A tyrosine in a surface loop of Ring protein 4/5 offers a binder both an aromatic face and a hydroxyl group. It lies at one side of a site that continues across a short helix and several strands, and here a 78-residue minibinder is mutated against that site. Every structure and every effect on binding below comes from computer models, not from measurement.

Target: MNVNEFSNEFDVLYNNIMSNAAPGLNEYEKSVLLTKAQEEIVKNYFEPAGNKYGKGLDDSPKRQIDFSELIKVGEGVLNTSAPTITFDKRAKVYDLPADLFLVINEAVDTNAGTKQIVPISYSDYTRLMSRPYKEPVKYQAWRIITTSINNISVELIVNSNETITDYKVRYIRRPAPIITTNLSSEYGDVTINGVSTVSECELNPIIHSEILQRAVELAKAAYQGDLQASVELGQRSE

Starting binder: PNWYELERIMIEFLVKYGEKFTEKEFKRLNKLLFMPPTEEVFDEMVEIFKNFLKREYGIEIKSKDDLFKQLVKILKEN

Here is the predicted structure of the unmutated complex.
Amino acid sequence: MNVNEFSNEFDVLYNNIMSNAAPGLNEYEKSVLLTKAQEEIVKNYFEPAGNKYGKGLDDSPKRQIDFSELIKVGEGVLNTSAPTITFDKRAKVYDLPADLFLVINEAVDTNAGTKQIVPISYSDYTRLMSRPYKEPVKYQAWRIITTSINNISVELIVNSNETITDYKVRYIRRPAPIITTNLSSEYGDVTINGVSTVSECELNPIIHSEILQRAVELAKAAYQGDLQASVELGQRSE
Amino acid sequence: PNWYELERIMIEFLVKYGEKFTEKEFKRLNKLLFMPPTEEVFDEMVEIFKNFLKREYGIEIKSKDDLFKQLVKILKEN
């Protein structure tokens, strides 16, 4: 399905579902919703929200669609300009790849070998530091997710006698956005995921109709949410 | 078959129970997870987990589907 077909079929489905009661959407709005729908479908494939453990291995046609082209291995880039946690001078901050959408797995190496990564929050860190033994055990590294200005980052804390030598991540990259028109010529300085030009769907055509249907559902939910908020405000003013 | 769901459960298990693996097992599993996802790579990970479950839990694994179910069961208990 090309972007013109996405745009036209979106309008047909949206008008039918809304019985022409809602205003039509412009190409920017449709492109945002198509891109969001694509990202949700990819996320649900890799991280199913409702049934994490399922009934076992599933060989349905949808699960047999190969998303392996989205899988990448990236090196964490040591961030020397970001502040570290002031209470732990062993912490190092690594910036994750800019195209990272979902983490599959991660690995940290030290001068003493590969460590088990223990995900912790900042609150977990403060609780751990309240105890007599205030560092990770030799086979473990503590990992805290943080945000730098432009990237998702991690803080890594290892045993005091060890030095982190490498951090790498296996991840799902963000798929190219679905953009139905040239945004810069039609809408000025507007981008979707940093892209302003026409952008076709790169995913397997088998899922294009599902992307389209989900995008229309998002549009319907947004319209109905706005209507419900207006009714609630009116009731409260009485 | 799509084995991504089994791989996801293996990764979660390594995060939670990594200390129960031998150093050799743990290092090898982490290396395999970064290799191209061939059937041979995946089968080696499965064999390591089968040996681990026999050693640590006394569980004999008959198939990849059985492995998935047993790992999920252990994860849910804790």

The tyrosine is the target's Tyr53, and the binder's first and fourth helices lie against it. The first helix also runs past target Phe46, Ile104 and Gln116, while the second meets the strands. Residues belong to the binder unless assigned to the target. Each step mutates the working design, the best so far, and is compared with it.

Problem: Step 1 makes L6F and V15I in the first helix. Leu6 grazes target Leu57, while Val15 rests on target Pro119 and hydrogen-bonds through its backbone to target Gln116. What does extra hydrophobic bulk do?

Solution: The pair is predicted to diminish binding and is dropped. Ile15 reaches target Gln116, Val118 and Pro119, but Phe6 finds no lasting partner. The binder shifts and Glu5 loses its salt bridge to target Arg63, which may outweigh the added packing.

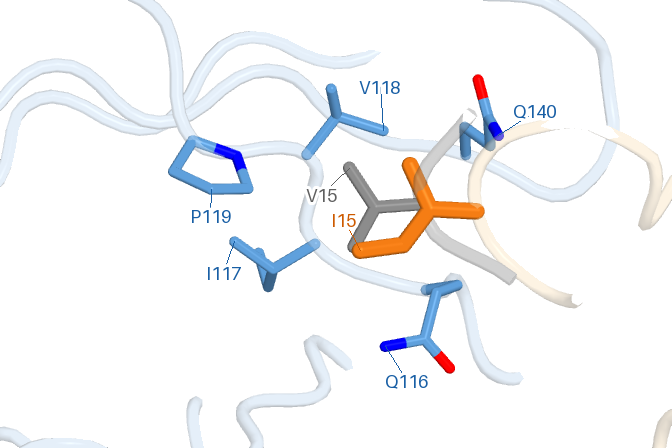
V15I beside target Gln116, Val118, Pro119 and Gln140, with the old side chain gray, the new one orange and target residues blue. These views use one predicted model apiece and draw its polar contacts as dashes; the description keeps to bonds found in a majority of the models.

Problem: Step 2 tries I11M and L75I. Ile11 sits against target Ile104 and Asn105, and Leu75, in the fourth helix, against target Tyr53. Are these hydrophobic side chains interchangeable?

Solution: The variant ranks far lower, and the model cannot place it reliably. Flexible methionine may fit less snugly than branched isoleucine, but either mutation could be responsible.

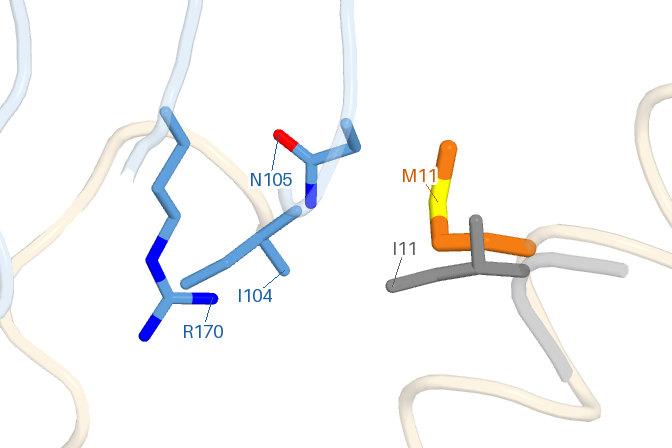
I11M near target Ile104, Asn105 and Arg170.

Problem: Step 3 combines Y4F, K16L, F26Y and F49H. Tyr4 touches target Phe46, Lys16 brushes target Gln116, and Phe26 lies along target Thr114, Lys115 and Gln116. Phe49 is off the interface. How does removing one ring hydroxyl and adding another play out?

Solution: The set is predicted to boost binding, and all four mutations enter the working design. Phe4 contacts target Phe46 and Ile104, a greasy patch that plausibly suits a plain ring. Tyr26 hydrogen-bonds to the target's Thr114 backbone and Gln116, and reaches target Tyr139. Leu16 and His49 make no lasting contact, while Trp3 settles on target Ile71. The credit belongs to the group.

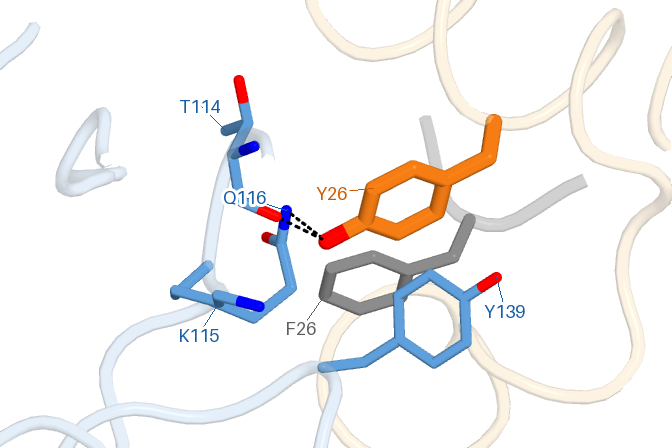
F26Y among target Thr114, Lys115, Gln116 and Tyr139.

Problem: Step 4 introduces E7Y and E19Y. Glu7 forms a salt bridge with target Arg170, and Glu19 leans on target Tyr139. Can rings stand in for these acids?

Solution: Predicted binding diminishes sharply, with no dependable placement of the binder. Tyrosine cannot supply the negative charge that paired with target Arg170, a likely cost, though bulk at position 19 may also matter.

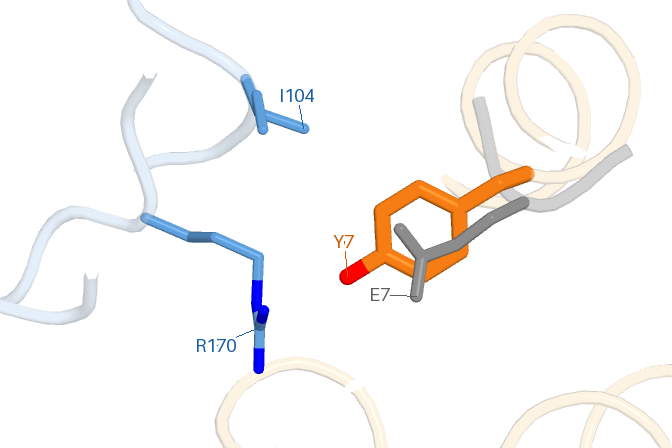
E7Y near target Ile104 and Arg170.

Problem: Step 5 makes N2L, F4I, R8Q and L33F. Asn2 skims target Tyr45 and Arg63, and Phe4 covers target Phe46 and Ile104. Arg8 hydrogen-bonds to the target's Phe46 backbone, and the Leu33 backbone to target Arg170. What follows from changing all four?

Solution: This version ranks lower. Ile4 meets target Tyr45 and Phe46 but no longer Ile104, and Leu2, Gln8 and Phe33 make only glancing contacts. Lost hydrogen bonds and thinner coverage of the greasy patch probably both contribute.

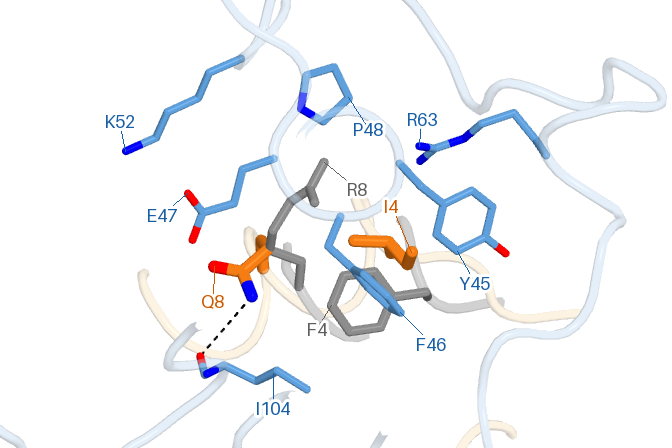
R8Q and F4I beside target Tyr45, Phe46, Lys52, Arg63 and Ile104.

Problem: Step 6 brings W3L, E7D and R8Q. Trp3 lies on target Ile71, Glu7 pairs with target Arg170, and Arg8 bonds to the target's Phe46 backbone. How do smaller side chains fare?

Solution: Together they are predicted to diminish binding. Asp7 keeps the salt bridge and Gln8 finds the target's Ile104 backbone, but Leu3 loses touch with the target. The missing tryptophan ring is a reasonable suspect.

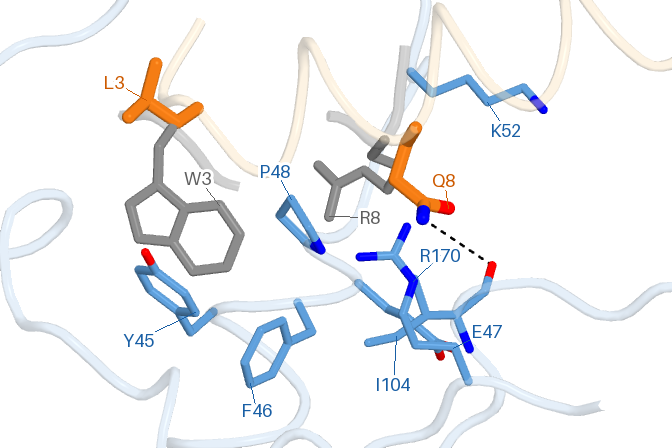
R8Q and W3L near target Tyr45, Phe46, Lys52 and Ile104.

Problem: Step 7 tests I11N, E12L, L33K and I74L. Ile11 rests on target Asn105, Glu12 grazes target Tyr53, and the Leu33 backbone bonds to target Arg170. Ile74 has no regular partner. What comes of redistributing polar and nonpolar groups?

Solution: The result ranks much lower. Asn11 hydrogen-bonds to target Asn105 and Lys33 to target Gln116, while both new leucines go without contacts. The binder moves, taking Val72 and Leu75 off target Tyr53. The new hydrogen bonds apparently cannot repay the lost hydrophobic contact.

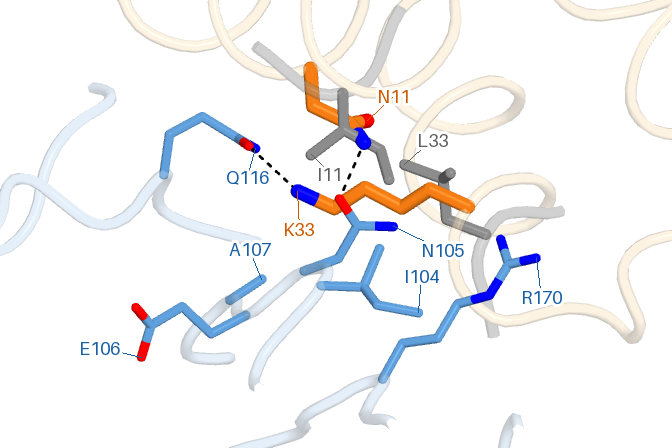
L33K and I11N beside target Ile104, Asn105, Gln116 and Arg170.

Problem: Step 8 applies G18R, L75P and K76F. Gly18 just reaches target Tyr139, while Leu75 and Lys76 both press on target Tyr53. What happens when that pair is reshaped?

Solution: A steep drop in binding is predicted, and the binder's position becomes uncertain. Proline lacks the backbone NH that helices use for hydrogen bonding, so it may distort the fourth helix. Either of the bulkier replacements could also crowd the interface.

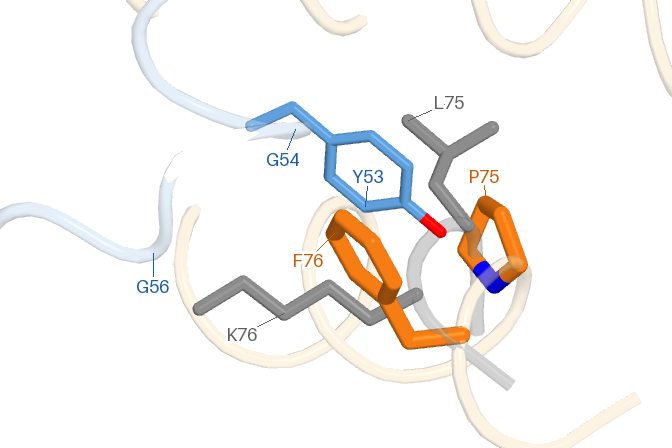
K76F and L75P, overlaid on the earlier design's pose, with target Tyr53, Gly54 and Gly56.

Problem: Step 9 makes R8F and E77F. Arg8 bonds to the target's Phe46 backbone, and Glu77 stays clear of the target. Does the area around target Phe46 take another ring?

Solution: The double mutant ranks lower. Phe8 does nestle against target Phe46, Pro48 and Ile104, while Phe77 stays unengaged. But the binder repositions, so Trp3 leaves target Ile71, and Val72 and Leu75 leave target Tyr53. A local gain seems to have been paid for elsewhere.

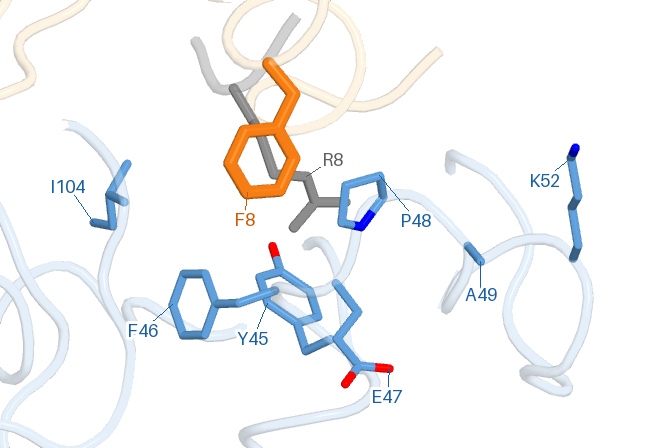
R8F among target Phe46, Pro48, Lys52 and Ile104.

Problem: Step 10 joins R8Q, Y26F and L75V. Arg8 bonds to the target's Phe46 backbone, Tyr26 to target Thr114 and Gln116, and Leu75 touches target Tyr53. How much do these contacts matter?

Solution: Predicted binding is essentially unchanged, and the working design stays. Gln8 loses contact, Val75 only skims target Tyr53, and Phe26 lies along target Thr114, Lys115 and Gln116. The binder shifts, bringing Ile11 onto target Ile104 and Glu12 onto target Tyr53, which may compensate. So neither Arg8 nor the Tyr26 hydroxyl looks indispensable, and R8Q alone need not explain steps 5 and 6.

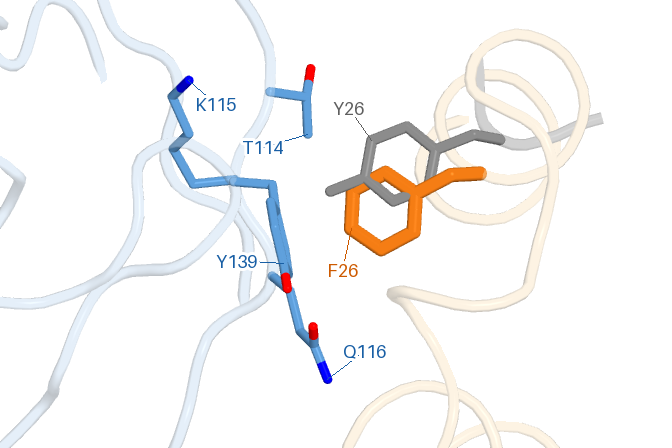
Y26F beside target Thr114, Lys115, Gln116 and Tyr139.

Problem: Step 11 tries E19M and F34H. Glu19 touches target Tyr139. Phe34, in the second helix, sits among target Val73, Glu106, Ala107, Lys168, Val169 and Arg170. Will a different ring serve there?

Solution: The variant ranks far lower and has no trustworthy modelled placement. Smaller, more polar histidine probably fills this pocket poorly. However, position 19 also changed in step 4, with a similar result, so losing Glu19 may share the blame.

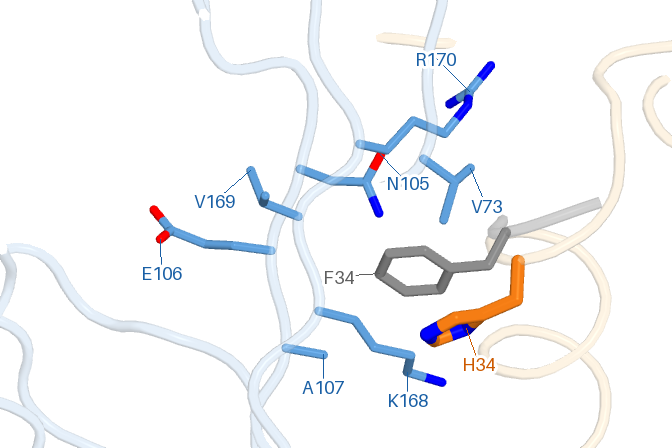
F34H, overlaid on the earlier design's pose, among target Val73, Ala107, Lys168, Val169 and Arg170.

Problem: Step 12 makes V15A, L75K and K76Q. Val15 touches target Gln116 and bonds through its backbone to target Gln140, while Leu75 and Lys76 lie on target Tyr53. Can that tyrosine use different, polar neighbors?

Solution: These mutations are predicted to diminish binding. Ala15 keeps only the backbone bond, Lys75 and Gln76 both disengage from target Tyr53, and the binder shifts. The ring seems to prefer nonpolar cover, though trimming Val15 may count too.

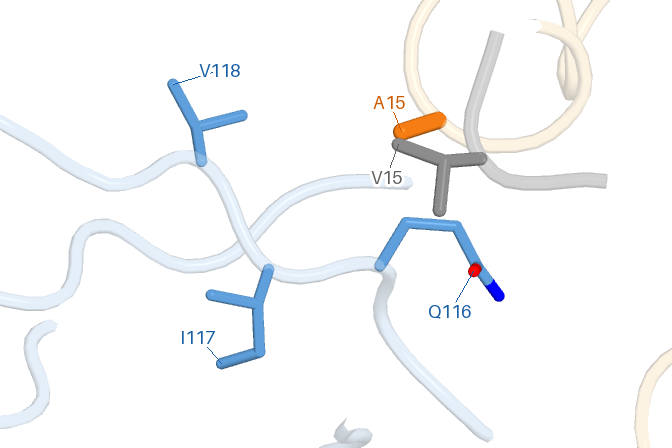
V15A near target Gln116, Ile117 and Val118.

Problem: Step 13 puts N30T and L33A in the second helix. Asn30 touches target Thr114 and hydrogen-bonds to target Gln116, and Leu33 reaches target Arg170 through its backbone. What is the effect of compact replacements?

Solution: The pair ranks higher and joins the working design. Thr30 preserves the asparagine's contacts, and the Ala33 backbone bonds to target Asn105 instead. Glu19 and Tyr26 gain hydrogen bonds to the target backbone at Lys138 and Tyr139, respectively. Less bulk may let the helix seat better.

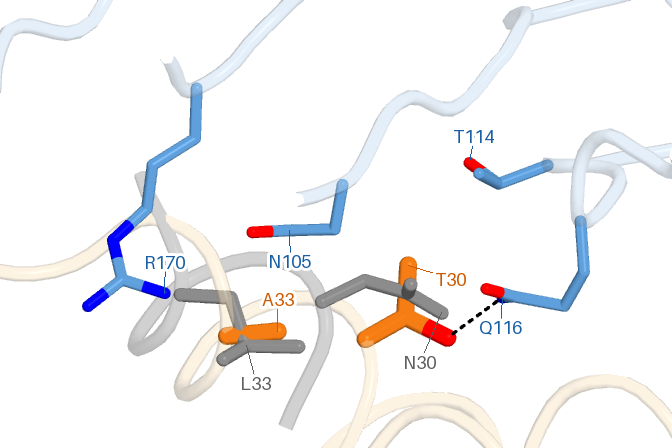
N30T and L33A with target Asn105, Thr114, Gln116 and Arg170.

Problem: Step 14 pairs F4V with F68Y. Phe4 spans target Phe46 and Ile104, while Phe68 lightly touches target Lys52 and Tyr53. How does shrinking one and extending the other turn out?

Solution: The model predicts diminished binding. Tyr68 meets target Gly56 and Leu57, but Val4 trades target Ile104 for Tyr45, as Ile4 did. Arg8 and Glu19 also lose their hydrogen bonds to the target backbone. The repeated pattern suggests that position 4 benefits from a ring's reach.

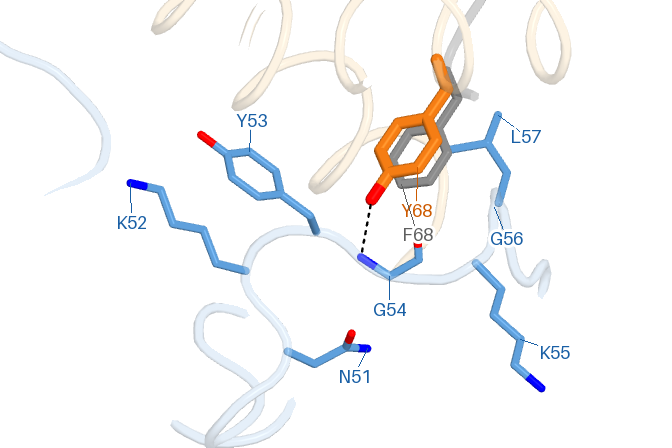
F68Y along the target loop containing Lys52, Tyr53, Gly56 and Leu57.

Problem: Step 15 makes A33N, F42I and K69N. The Ala33 backbone bonds to target Asn105, and neither Phe42 nor Lys69 holds a contact. What do mutations with so little side-chain contact do?

Solution: They are predicted to boost binding, and all three are kept. The Asn33 backbone bonds to both target Asn105 and Arg170. Ile42 remains off the interface, and Asn69 brushes target Lys55. Pro1 and Glu5 now touch that lysine too, and Glu5 bonds to the target's Gly56 backbone. Removing a positive charge near target Lys55 may help, though no mutation is isolated.

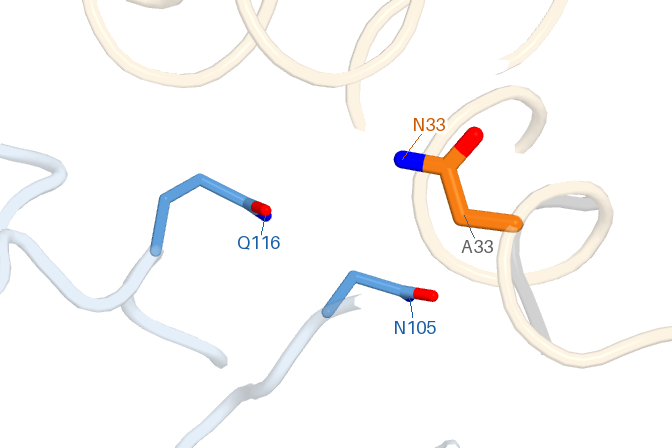
A33N near target Asn105 and Gln116.

The design from step 15 is the best overall. It ranks far higher than the start, has a confidently modelled interface, and carries Y4F, K16L, F26Y, N30T, L33N, F42I, F49H and K69N.

Final binder: PNWFELERIMIEFLVLYGEKFTEKEYKRLTKLNFMPPTEEVIDEMVEIHKNFLKREYGIEIKSKDDLFNQLVKILKEN

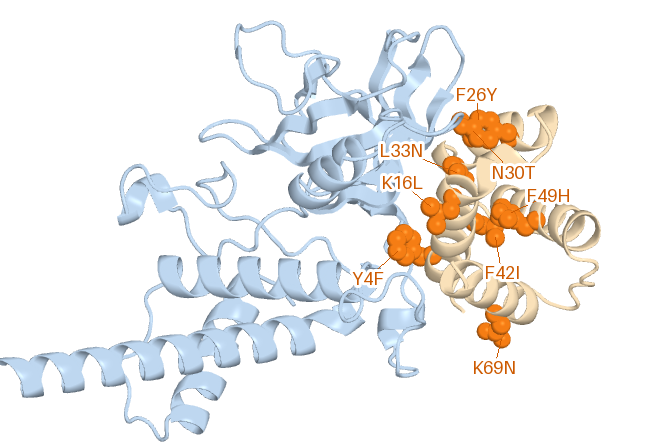
The final complex, with the target pale blue, the binder pale orange and side chains that differ from the start as orange spheres.

The predictions favor hydrophobic contact spread across the site: Phe34 in the pocket by target Val73 and Val169, Phe4 across target Phe46 and Ile104, Trp3 on target Ile71, and Ile11 beside target Asn105. Target Tyr53 is covered by Ile9, Val72, Leu75 and the long side chain of Lys76. Around these, the favored design sets acids against the target's positive charges, pairing Glu5 with target Arg63, Glu7 with target Arg170, Glu12 with target Lys52 and Asp65 with target Lys55. Near target Thr114, Gln116 and Tyr139, it uses an aromatic ring at 26, a compact polar residue at 30, and Val15 and Glu19. Position 33 works through its backbone and does well with a small side chain.

Since mutations always came in groups, the cautions are inferences. The predictions argue against shrinking the rings at 3, 4 and 34, replacing Ile11 or Glu19, removing the charge at 7, or putting proline in the fourth helix. They also disfavor new contacts that come at the price of uncovering target Tyr53.